# Interface variants of a minibinder against a Rothia antitoxin domain protein

The target was the antitoxin Xre/MbcA/ParS-like toxin-binding domain-containing protein from Rothia.

Target sequence: MNTEAFLHRVLKPVHEHIEALIKTGNITADESRAHDLSFTLLAAVQKHLKDYKEPESALSIIGDLYSTAATCEYLGGITRQALNDRINKHTILRLKDGAGRNGYPIFQFSNGTVDTNIQQIIQTLLDGHFSEWQTALWITSPSLMYNGASPLEYLRTSPKHFGQVLAHAENDVNDLYANS

Starting binder sequence: MSPEERSLILRQRMALFDIIEFVLLNPDASVQTRLDRLEELWLSVSWTEEEKREARRSMRFLRRVFEEFGLDKDDFDLLVTFFFKKLEKEVLS

The two are predicted to dock like this:
Amino acid sequence: MNTEAFLHRVLKPVHEHIEALIKTGNITADESRAHDLSFTLLAAVQKHLKDYKEPESALSIIGDLYSTAATCEYLGGITRQALNDRINKHTILRLKDGAGRNGYPIFQFSNGTVDTNIQQIIQTLLDGHFSEWQTALWITSPSLMYNGASPLEYLRTSPKHFGQVLAHAENDVNDLYANS
Amino acid sequence: MSPEERSLILRQRMALFDIIEFVLLNPDASVQTRLDRLEELWLSVSWTEEEKREARRSMRFLRRVFEEFGLDKDDFDLLVTFFFKKLEKEVLS
């Protein structure tokens, strides 16, 4: 059985039942109901498949981290003071783990330096009062604006994409502080 | 979409980033602790009484679903990803 035939057989009874409930007024077809019902259906699917799926680590979203020492070495043997100055200027992204240890997302590094375009995105978000983790996750999380690619993936596809990603970061910073 | 609606959706997206951080830094936290943290974060970005009421209603619903289906911490982590994608869709549309 192909994928489309399988999905049709699984989903058709669900679709028809929900349609009937809306038609008879038992369910109001609004956004809140749609959110709740979609979560319920997703949870049922997840429960059904629970025994077949290994848990995924959320750390895989951000990728690997350098230690402080490895970061200093990667950047040409800079001092810890020079690294701290870059952290304070928001020109490098540092994350703290649960034990307070520093980790530096590898995605920002290229050719012995911090990638200039990624650095500008980091600075825009951190200057815009994003936390360090919010900044890392903004850069690495899939986005519908980029058809399911992350901002990071989109930046890496072409240098021509930088202006769009920077504008997106600036707009998100500005929109969070919009006056109501 | 009004500026206020865009602000709420983006605030909620930031709260979801914060819950992903919590999950990353606390892999052994129970599903109950995860739900408590999500509620705390969601309420913190809900500024009006209407926004707070909706956040509380949504959290009561999510807790019932987790209980009824016996969902665990790994299920929470998967569903946070789905929730994140859905909020982004609303901003872009």
């Amino acid at each position: 059985m192909n994928t489309e035939a399988f999905l049709h057989r699984v989903l058709k009874p669900v679709h028809e039942h929900i349609e009937a409930l809306i038609k008879t007024g038992n369910i109001t077809a609004d956004e809140s109901r749609a959110h709740d019902l979609s979560f319920t259906l997703l949870a049922a699917v997840q429960k059904h498949l629970k025994d077949y799926k290994e848990p995924e680590s959320a750390l895989s979203i951000i990728g690997d981290l350098y230690s402080t020492a490895a970061t200093c070495e990667y950047l040409g043997g800079i001092t810890r003071q020079a690294l701290n100055d870059r952290i304070n200027k928001h020109t490098i992204l540092r994350l703290k783990d649960g034990a307070g240890r520093n980790g530096y997302p590898i995605f920002q590094f290229s050719n012995g330096t911090v990638d200039t375009n990624i650095q500008q995105i980091i600075q825009t978000l951190l200057d815009g009062h994003f936390s360090e983790w919010q900044t890392a996750l903004w850069i690495t999380s899939p986005s519908l604006m980029y058809n399911g690619a992350s901002p990071l993936e989109y930046l890496r596809t072409s240098p021509k994409h930088f202006g769009q990603v920077l504008a997106h970061a600036e707009n998100d910073v500005n929109d969070l502080y919009a006056n109501s | 979409m009004s500026p206020e609606e865009r602000s709420l959706i983006l605030r909620q997206r930031m709260a979801l980033f914060d819950i992903i951080e919590f999950v990353l830094l606390n892999p052994d936290a129970s599903v109950q602790t995860r739900l408590d943290r999500l509620e705390e974060l969601w309420l913190s970005v809900s500024w009006t009484e209407e926004e707070k009421r909706e956040a509380r209603r949504s959290m009561r619903f999510l807790r019932r679903v987790f209980e009824e289906f016996g969902l665990d911490k790994d299920d929470f982590d998967l569903l946070v990803t789905f929730f994140f994608k859905k909020l982004e869709k609303e901003v872009l549309s």

Every structure and outcome here was computed, and none was confirmed by experiment.

## Met14 and the contacts around target Lys50

The first candidate changed binder methionine 14 to serine, aspartate 75 to serine and phenylalanine 83 to methionine. Its predicted binding strength shrank sharply, so the starting design remained the template, the best design so far and the basis for further changes. Met14 had nestled against target Phe130, Gln134 and Leu176, Asp75 had engaged target Gln46 and Lys50, and Phe83 had rested on target Phe39. The variant could not be placed reliably. The serines probably sacrificed both nonpolar contact and a salt bridge, but no single change could be blamed.

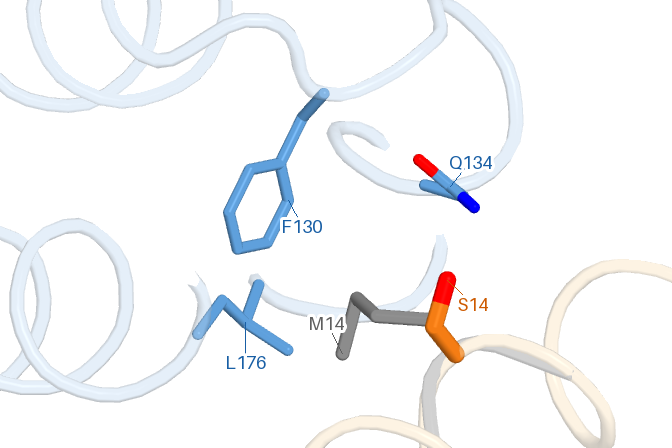
Methionine 14 to serine, overlaid on the template's pose, with the old side chain gray, the new one orange and target Phe130, Gln134 and Leu176 blue. Dashes in these pictures mark polar contacts in a single prediction; the text follows the consensus of the predictions, so the two can differ.

The second candidate, aspartate 75 to glutamate with glutamate 88 to leucine, was predicted to be a better binder and became the template. Glu75 kept the salt bridge to target Lys50 and lay along that lysine instead of Gln46. Leu88 gave up hydrogen bonds to target Ser143 and Leu144 and only grazed Pro142. These contacts did not readily explain the gain.

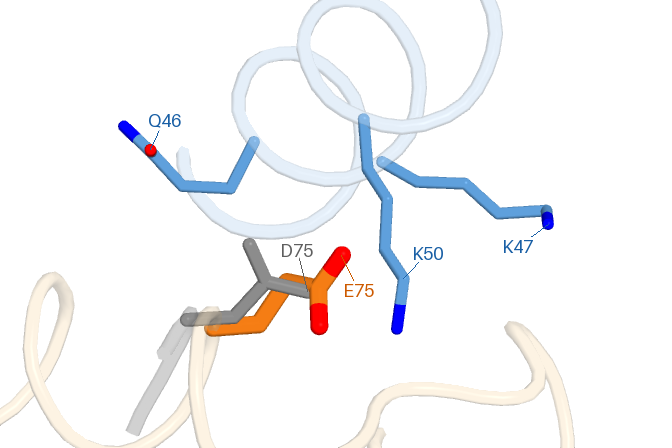
Aspartate 75 to glutamate, beside target Gln46, Lys47 and Lys50.

Next came phenylalanine 69 to lysine, aspartate 72 to tryptophan and phenylalanine 82 to valine. Modeling suggested that the binder lost much of its affinity, and the template stayed. Phe69 had brushed target Thr40 and Lys47, Asp72 had paired with target Lys50, and Phe82 had leaned on target Leu42. None of the replacements held a contact, and the binder shifted. Removing an acid while adding a base plausibly suited this lysine-bearing patch poorly.

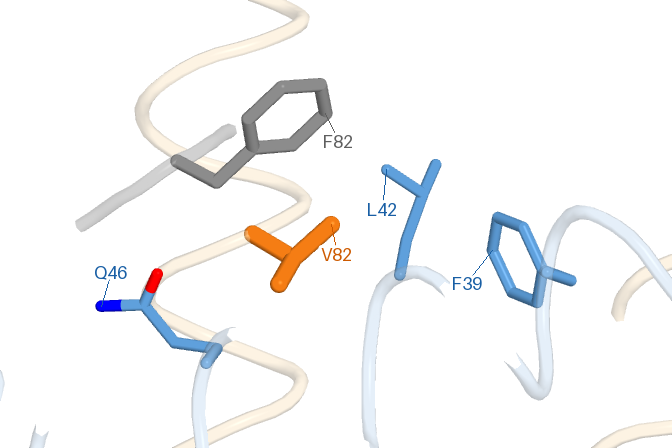
Phenylalanine 82 to valine, beside target Phe39, Leu42 and Gln46.

## Helix 1 and the target's C-terminal end

Substituting glutamate 4 to arginine and arginine 11 to leucine reduced predicted affinity, and neither change was kept. Arg4 lost the glutamate's contact with target Asn179, while the shorter Leu11 only skimmed target Leu176, where the arginine had packed. The binder moved, and its Arg6 let go of a salt bridge to target Asp172.

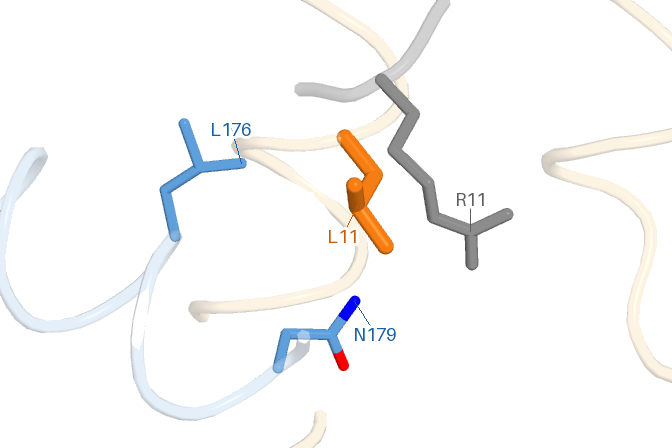
Arginine 11 to leucine, near target Leu176 and Asn179.

For the candidate with methionine 14 to arginine and phenylalanine 69 to tryptophan, computed binding strength fell steeply, and the template stood. No dependable binding arrangement emerged. A charge may have been costly where Met14 had met the nonpolar target residues Phe130 and Leu176, although the bulkier ring at binder position 69 could also have contributed.

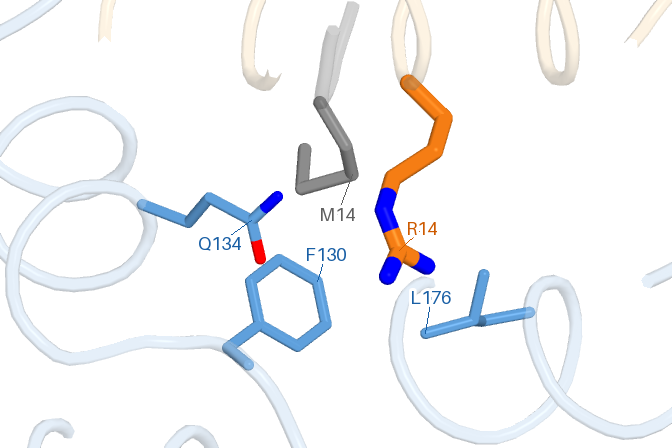
Methionine 14 to arginine, with target Phe130, Gln134 and Leu176.

Arginine 13 to isoleucine with aspartate 72 to glutamate gave what was expected to be a worse binder, and it was set aside. Ile13 lost the arginine's light contacts with target Trp138, Pro142 and Asp172. Glu72 kept the negative charge yet dropped the salt bridge to target Lys50, a hint that side-chain length mattered there.

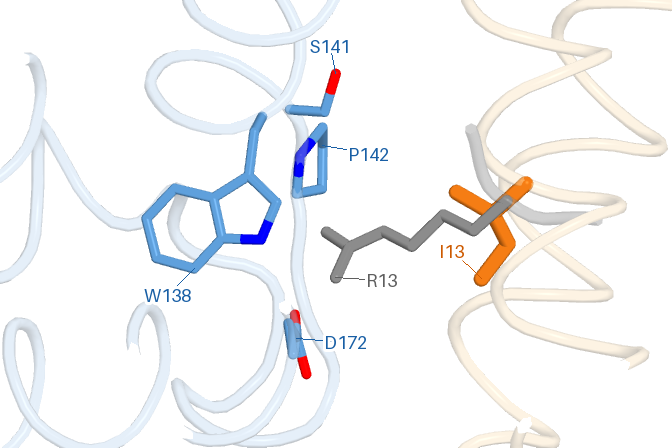
Arginine 13 to isoleucine, near target Trp138, Ser141, Pro142 and Asp172.

## The far end of helix 4

Upon changing glutamate 4 to arginine and leucine 88 to glutamate, the binder roughly retained its modeled affinity, leaving the template in place. The restored Glu88 hydrogen-bonded to target Ser143, while Arg4 touched target Asn179 more lightly than glutamate had. Either both changes mattered little or their effects canceled.

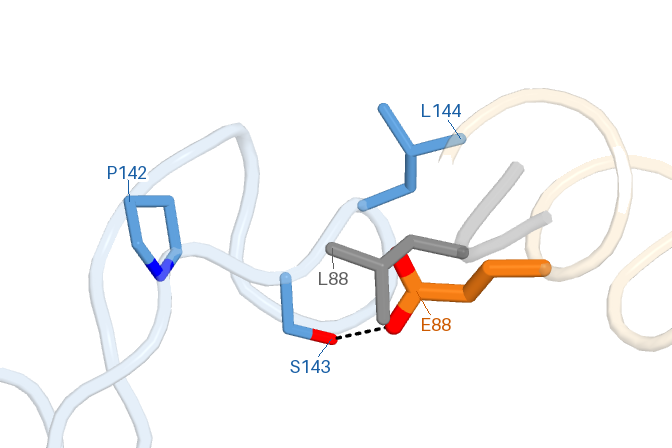
Leucine 88 to glutamate, beside target Pro142, Ser143 and Leu144.

## Helix 3 against target Ala43 and Ala44

The combination of methionine 14 to glutamate, glutamate 50 to arginine and phenylalanine 69 to leucine greatly reduced predicted affinity and was discarded. The complex was too uncertain to read new contacts from. In the template, binder Glu50 had made no lasting contact and Phe69 only faint ones, so suspicion fell on putting a charge in Met14's largely nonpolar site, though that change was not isolated.

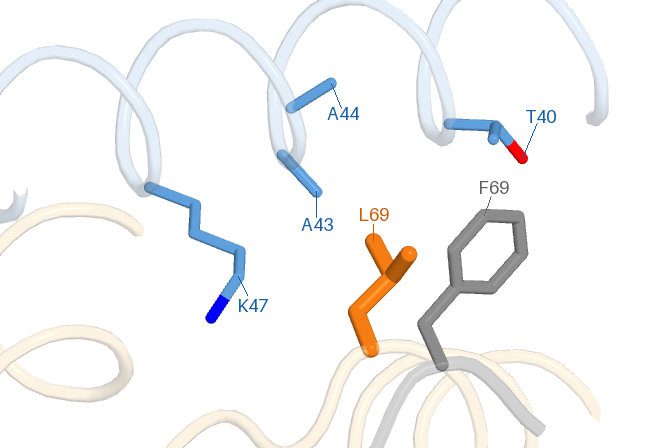
Phenylalanine 69 to leucine, facing target Thr40, Ala43, Ala44 and Lys47.

For the candidate with phenylalanine 69 to valine and leucine 79 to valine, predicted binding strength grew, and it became the template. Val69 settled against target Ala43, Ala44 and Lys47, and the backbone of binder Gly70 gained a hydrogen bond to that lysine. Val79 lost the leucine's contacts with target Leu42 and Ala43. Smaller side chains may have fitted more closely over the target's alanines, but the credit belonged to the pair.

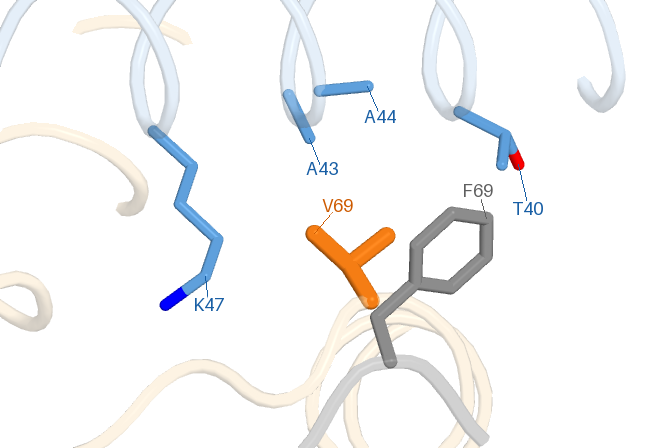
Phenylalanine 69 to valine, facing target Thr40, Ala43, Ala44 and Lys47.

Leucine 62 to isoleucine, valine 69 to phenylalanine and leucine 78 to phenylalanine were together predicted to make a worse binder, and were dropped. Ile62 stayed on target Phe39, and Phe78 added target Leu42 and Tyr52 to the existing Gln46 contact. Phe69 met target Thr40 and Ala44 but left Ala43 and Lys47. The larger rings may have disturbed the surrounding fit, since binder Phe61 also came off target Phe39.

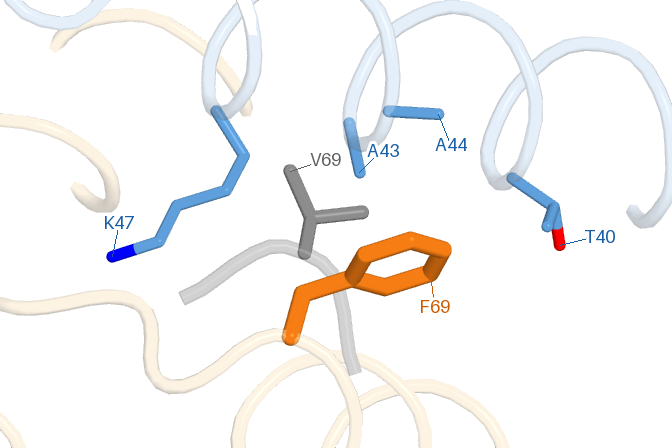
Valine 69 to phenylalanine, with target Thr40, Ala43, Ala44 and Lys47.

## Polar contacts at target Gln134, Lys47 and Lys50

Modeling suggested that, upon changing aspartate 18 to glutamate and lysine 86 to glutamate, the binder lost a great deal of affinity, so the template was unchanged. Asp18 had hydrogen-bonded to target Gln134, which Glu18 merely brushed, perhaps because the extra carbon misplaced its carboxylate. Glu86 lost the lysine's faint contacts with target Ser38 and Leu42. Farther away, binder Arg6 lost its salt bridges to target Asp172 and Asp175.

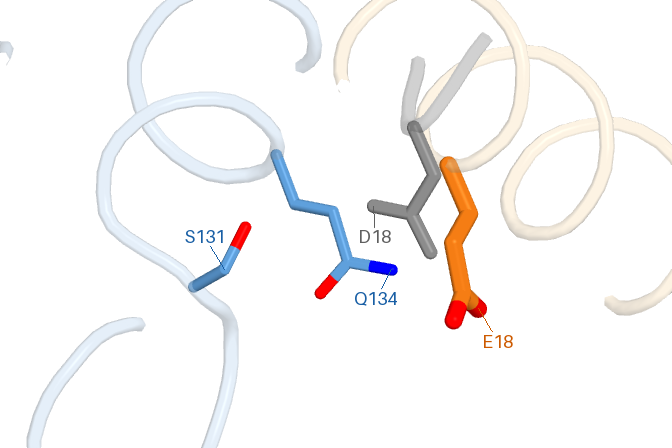
Aspartate 18 to glutamate, beside target Ser131 and Gln134.

Changing valine 45 to tyrosine, glutamate 75 to aspartate and aspartate 77 to leucine enhanced predicted affinity, and all three entered the template. Tyr45 reached from helix 2 to hydrogen-bond with target Gln134, where valine had made no stable contact. Glu75 had by then been salt-bridged to target Lys47 alone, whereas Asp75 paired with both Lys47 and Lys50. Leu77, like the aspartate before it, only grazed target Ala58. The added polar contacts offered a plausible explanation.

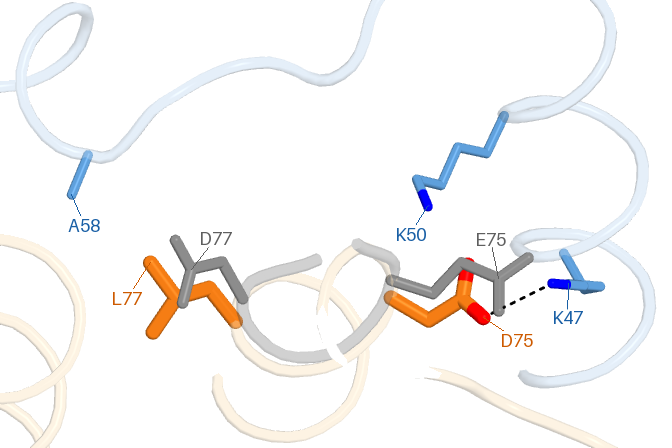
Glutamate 75 to aspartate and aspartate 77 to leucine, with target Lys47, Lys50 and Ala58.

## The middle of helix 1 against target Trp133 and Leu137

For the candidate with phenylalanine 17 to leucine, glutamate 90 to tyrosine and valine 91 to methionine, computed binding strength persisted at about the same level, and the template stayed. Leu17 held target Leu137 and Trp138 but gave up Gln134 and Ser141. Tyr90 found new contacts on target Glu31, Ser32 and His35, while binder position 91 remained uninvolved. A ring at 17 thus seemed dispensable, unless the tyrosine made up for its loss.

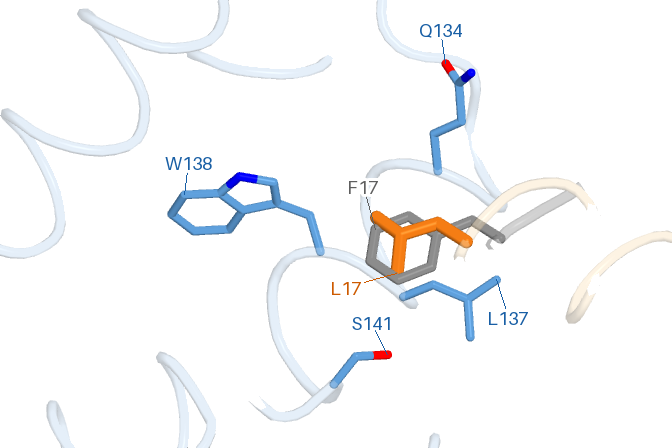
Phenylalanine 17 to leucine, against target Gln134, Leu137, Trp138 and Ser141.

The next candidate combined isoleucine 20 to methionine, leucine 24 to alanine, lysine 86 to glutamate and leucine 88 to glutamate. It was predicted to be a better binder and became the template. Met20 kept target Leu137 and extended to Ala58 and Ile61, while Ala24 withdrew from target Ala58 and Leu59 but stayed on Trp133. The alanine may have made room for the longer, flexible methionine. Glu86 lost the lysine's contact with target Phe39, and Glu88 gained one with target Leu144. The individual contributions could not be separated.

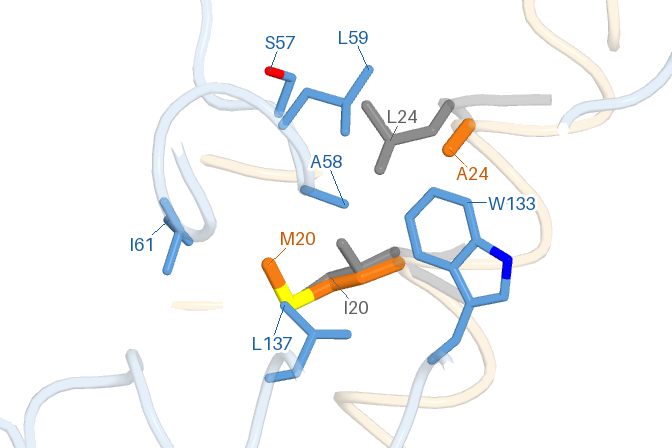
Isoleucine 20 to methionine and leucine 24 to alanine, among target Ala58, Leu59, Ile61, Trp133 and Leu137.

Upon changing phenylalanine 17 to lysine and aspartate 18 to glutamate, the binder lost much of its modeled affinity, and neither change was retained. No trustworthy placement was found. Lysine would have brought a charge to the nonpolar target surface at Leu137 and Trp138 that Phe17 had covered, and Glu18 may again have forfeited the hydrogen bond to target Gln134.

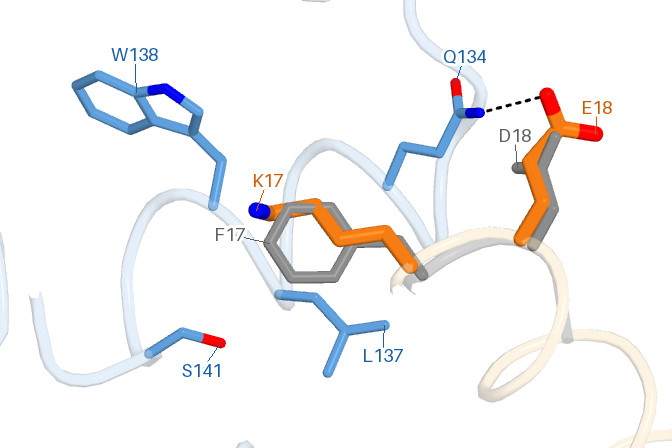
Phenylalanine 17 to lysine and aspartate 18 to glutamate, with target Gln134, Leu137, Trp138 and Ser141.

## Nonpolar packing near target Phe39 and Ile61

Glutamate 21 to methionine with valine 79 to isoleucine was about neutral for predicted affinity and was not adopted. Met21 lay on target Trp133 as the glutamate had, suggesting that this contact needed no charge. Ile79 kept the contacts that Val79 now made with target Phe39 and Ala43 and added Gln46, but binder Met20 slipped off target Ile61.

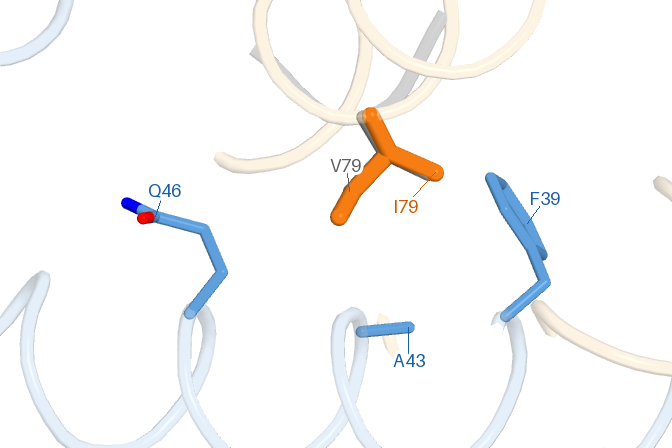
Valine 79 to isoleucine, beside target Phe39, Ala43 and Gln46.

For the candidate with methionine 20 to phenylalanine and valine 69 to isoleucine, predicted binding strength held roughly steady, and the template was kept. Phe20 retained target Ala58 and Ile61 and traded Leu137 for Glu56 and Ser57. Ile69 added target Lys47 to the valine's contact with Ala44. Both sites appeared to accept the extra bulk without a net benefit.

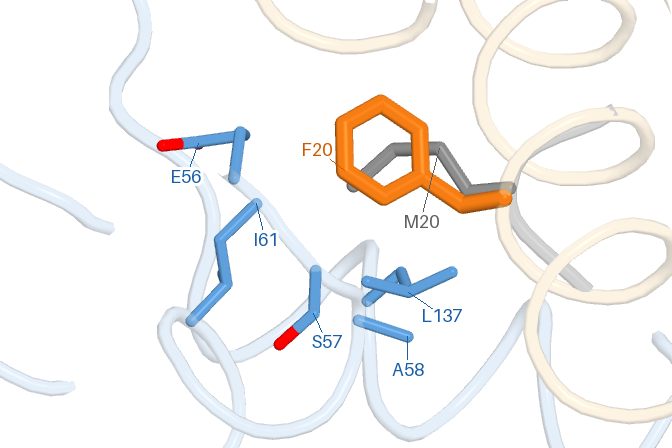
Methionine 20 to phenylalanine, among target Glu56, Ser57, Ala58, Ile61 and Leu137.

## The whole interface

The best design was the fourteenth candidate, predicted to bind far better than the start and modeled with a confident interface. It differed from the start by Met20, Ala24, Tyr45, Val69, Leu77, Val79 and Glu86, with Asp75 and Glu88 back to their original identities.

Final binder sequence: MSPEERSLILRQRMALFDIMEFVALNPDASVQTRLDRLEELWLSYSWTEEEKREARRSMRFLRRVFEEVGLDKDDFLLVVTFFFKELEKEVLS

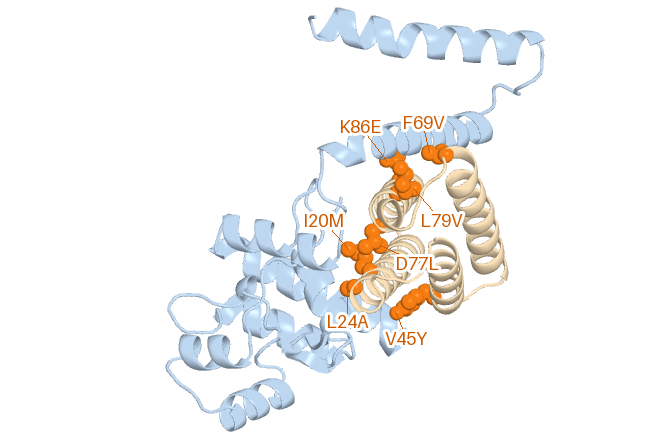
The final complex, with the target pale blue, the binder pale orange and side chains that differ from the start as orange spheres.

On binder helix 1, the predictions favored a nonpolar face: methionine at 14 against target Phe130 and Leu176, phenylalanine or perhaps leucine at 17 against target Leu137 and Trp138, and methionine or phenylalanine at 20, alongside a small residue at 24, reaching target Ala58 and Ile61. Around that face, they favored Asp18 and Tyr45 as hydrogen-bond partners for target Gln134, Arg6 opposite target Asp175, and Arg13 at the backbone of target Pro142.

On helices 3 and 4, the favored designs surrounded target Phe39 with nonpolar side chains, including binder Phe61, Phe82 and Phe83. They placed valine or isoleucine at 69 and 79 over target Ala44 and Ala43, and aspartates at 72 and 75 opposite target Lys47 and Lys50.

The predictions disfavored candidates with serine or a charge at binder position 14, lysine at 17, glutamate at 18, a replacement for Asp72, or no acid at 75. They also went against an aromatic ring at 69 and the loss of one at 82 or 83. Because every candidate carried several changes, each of these preferences remained an inference from combinations.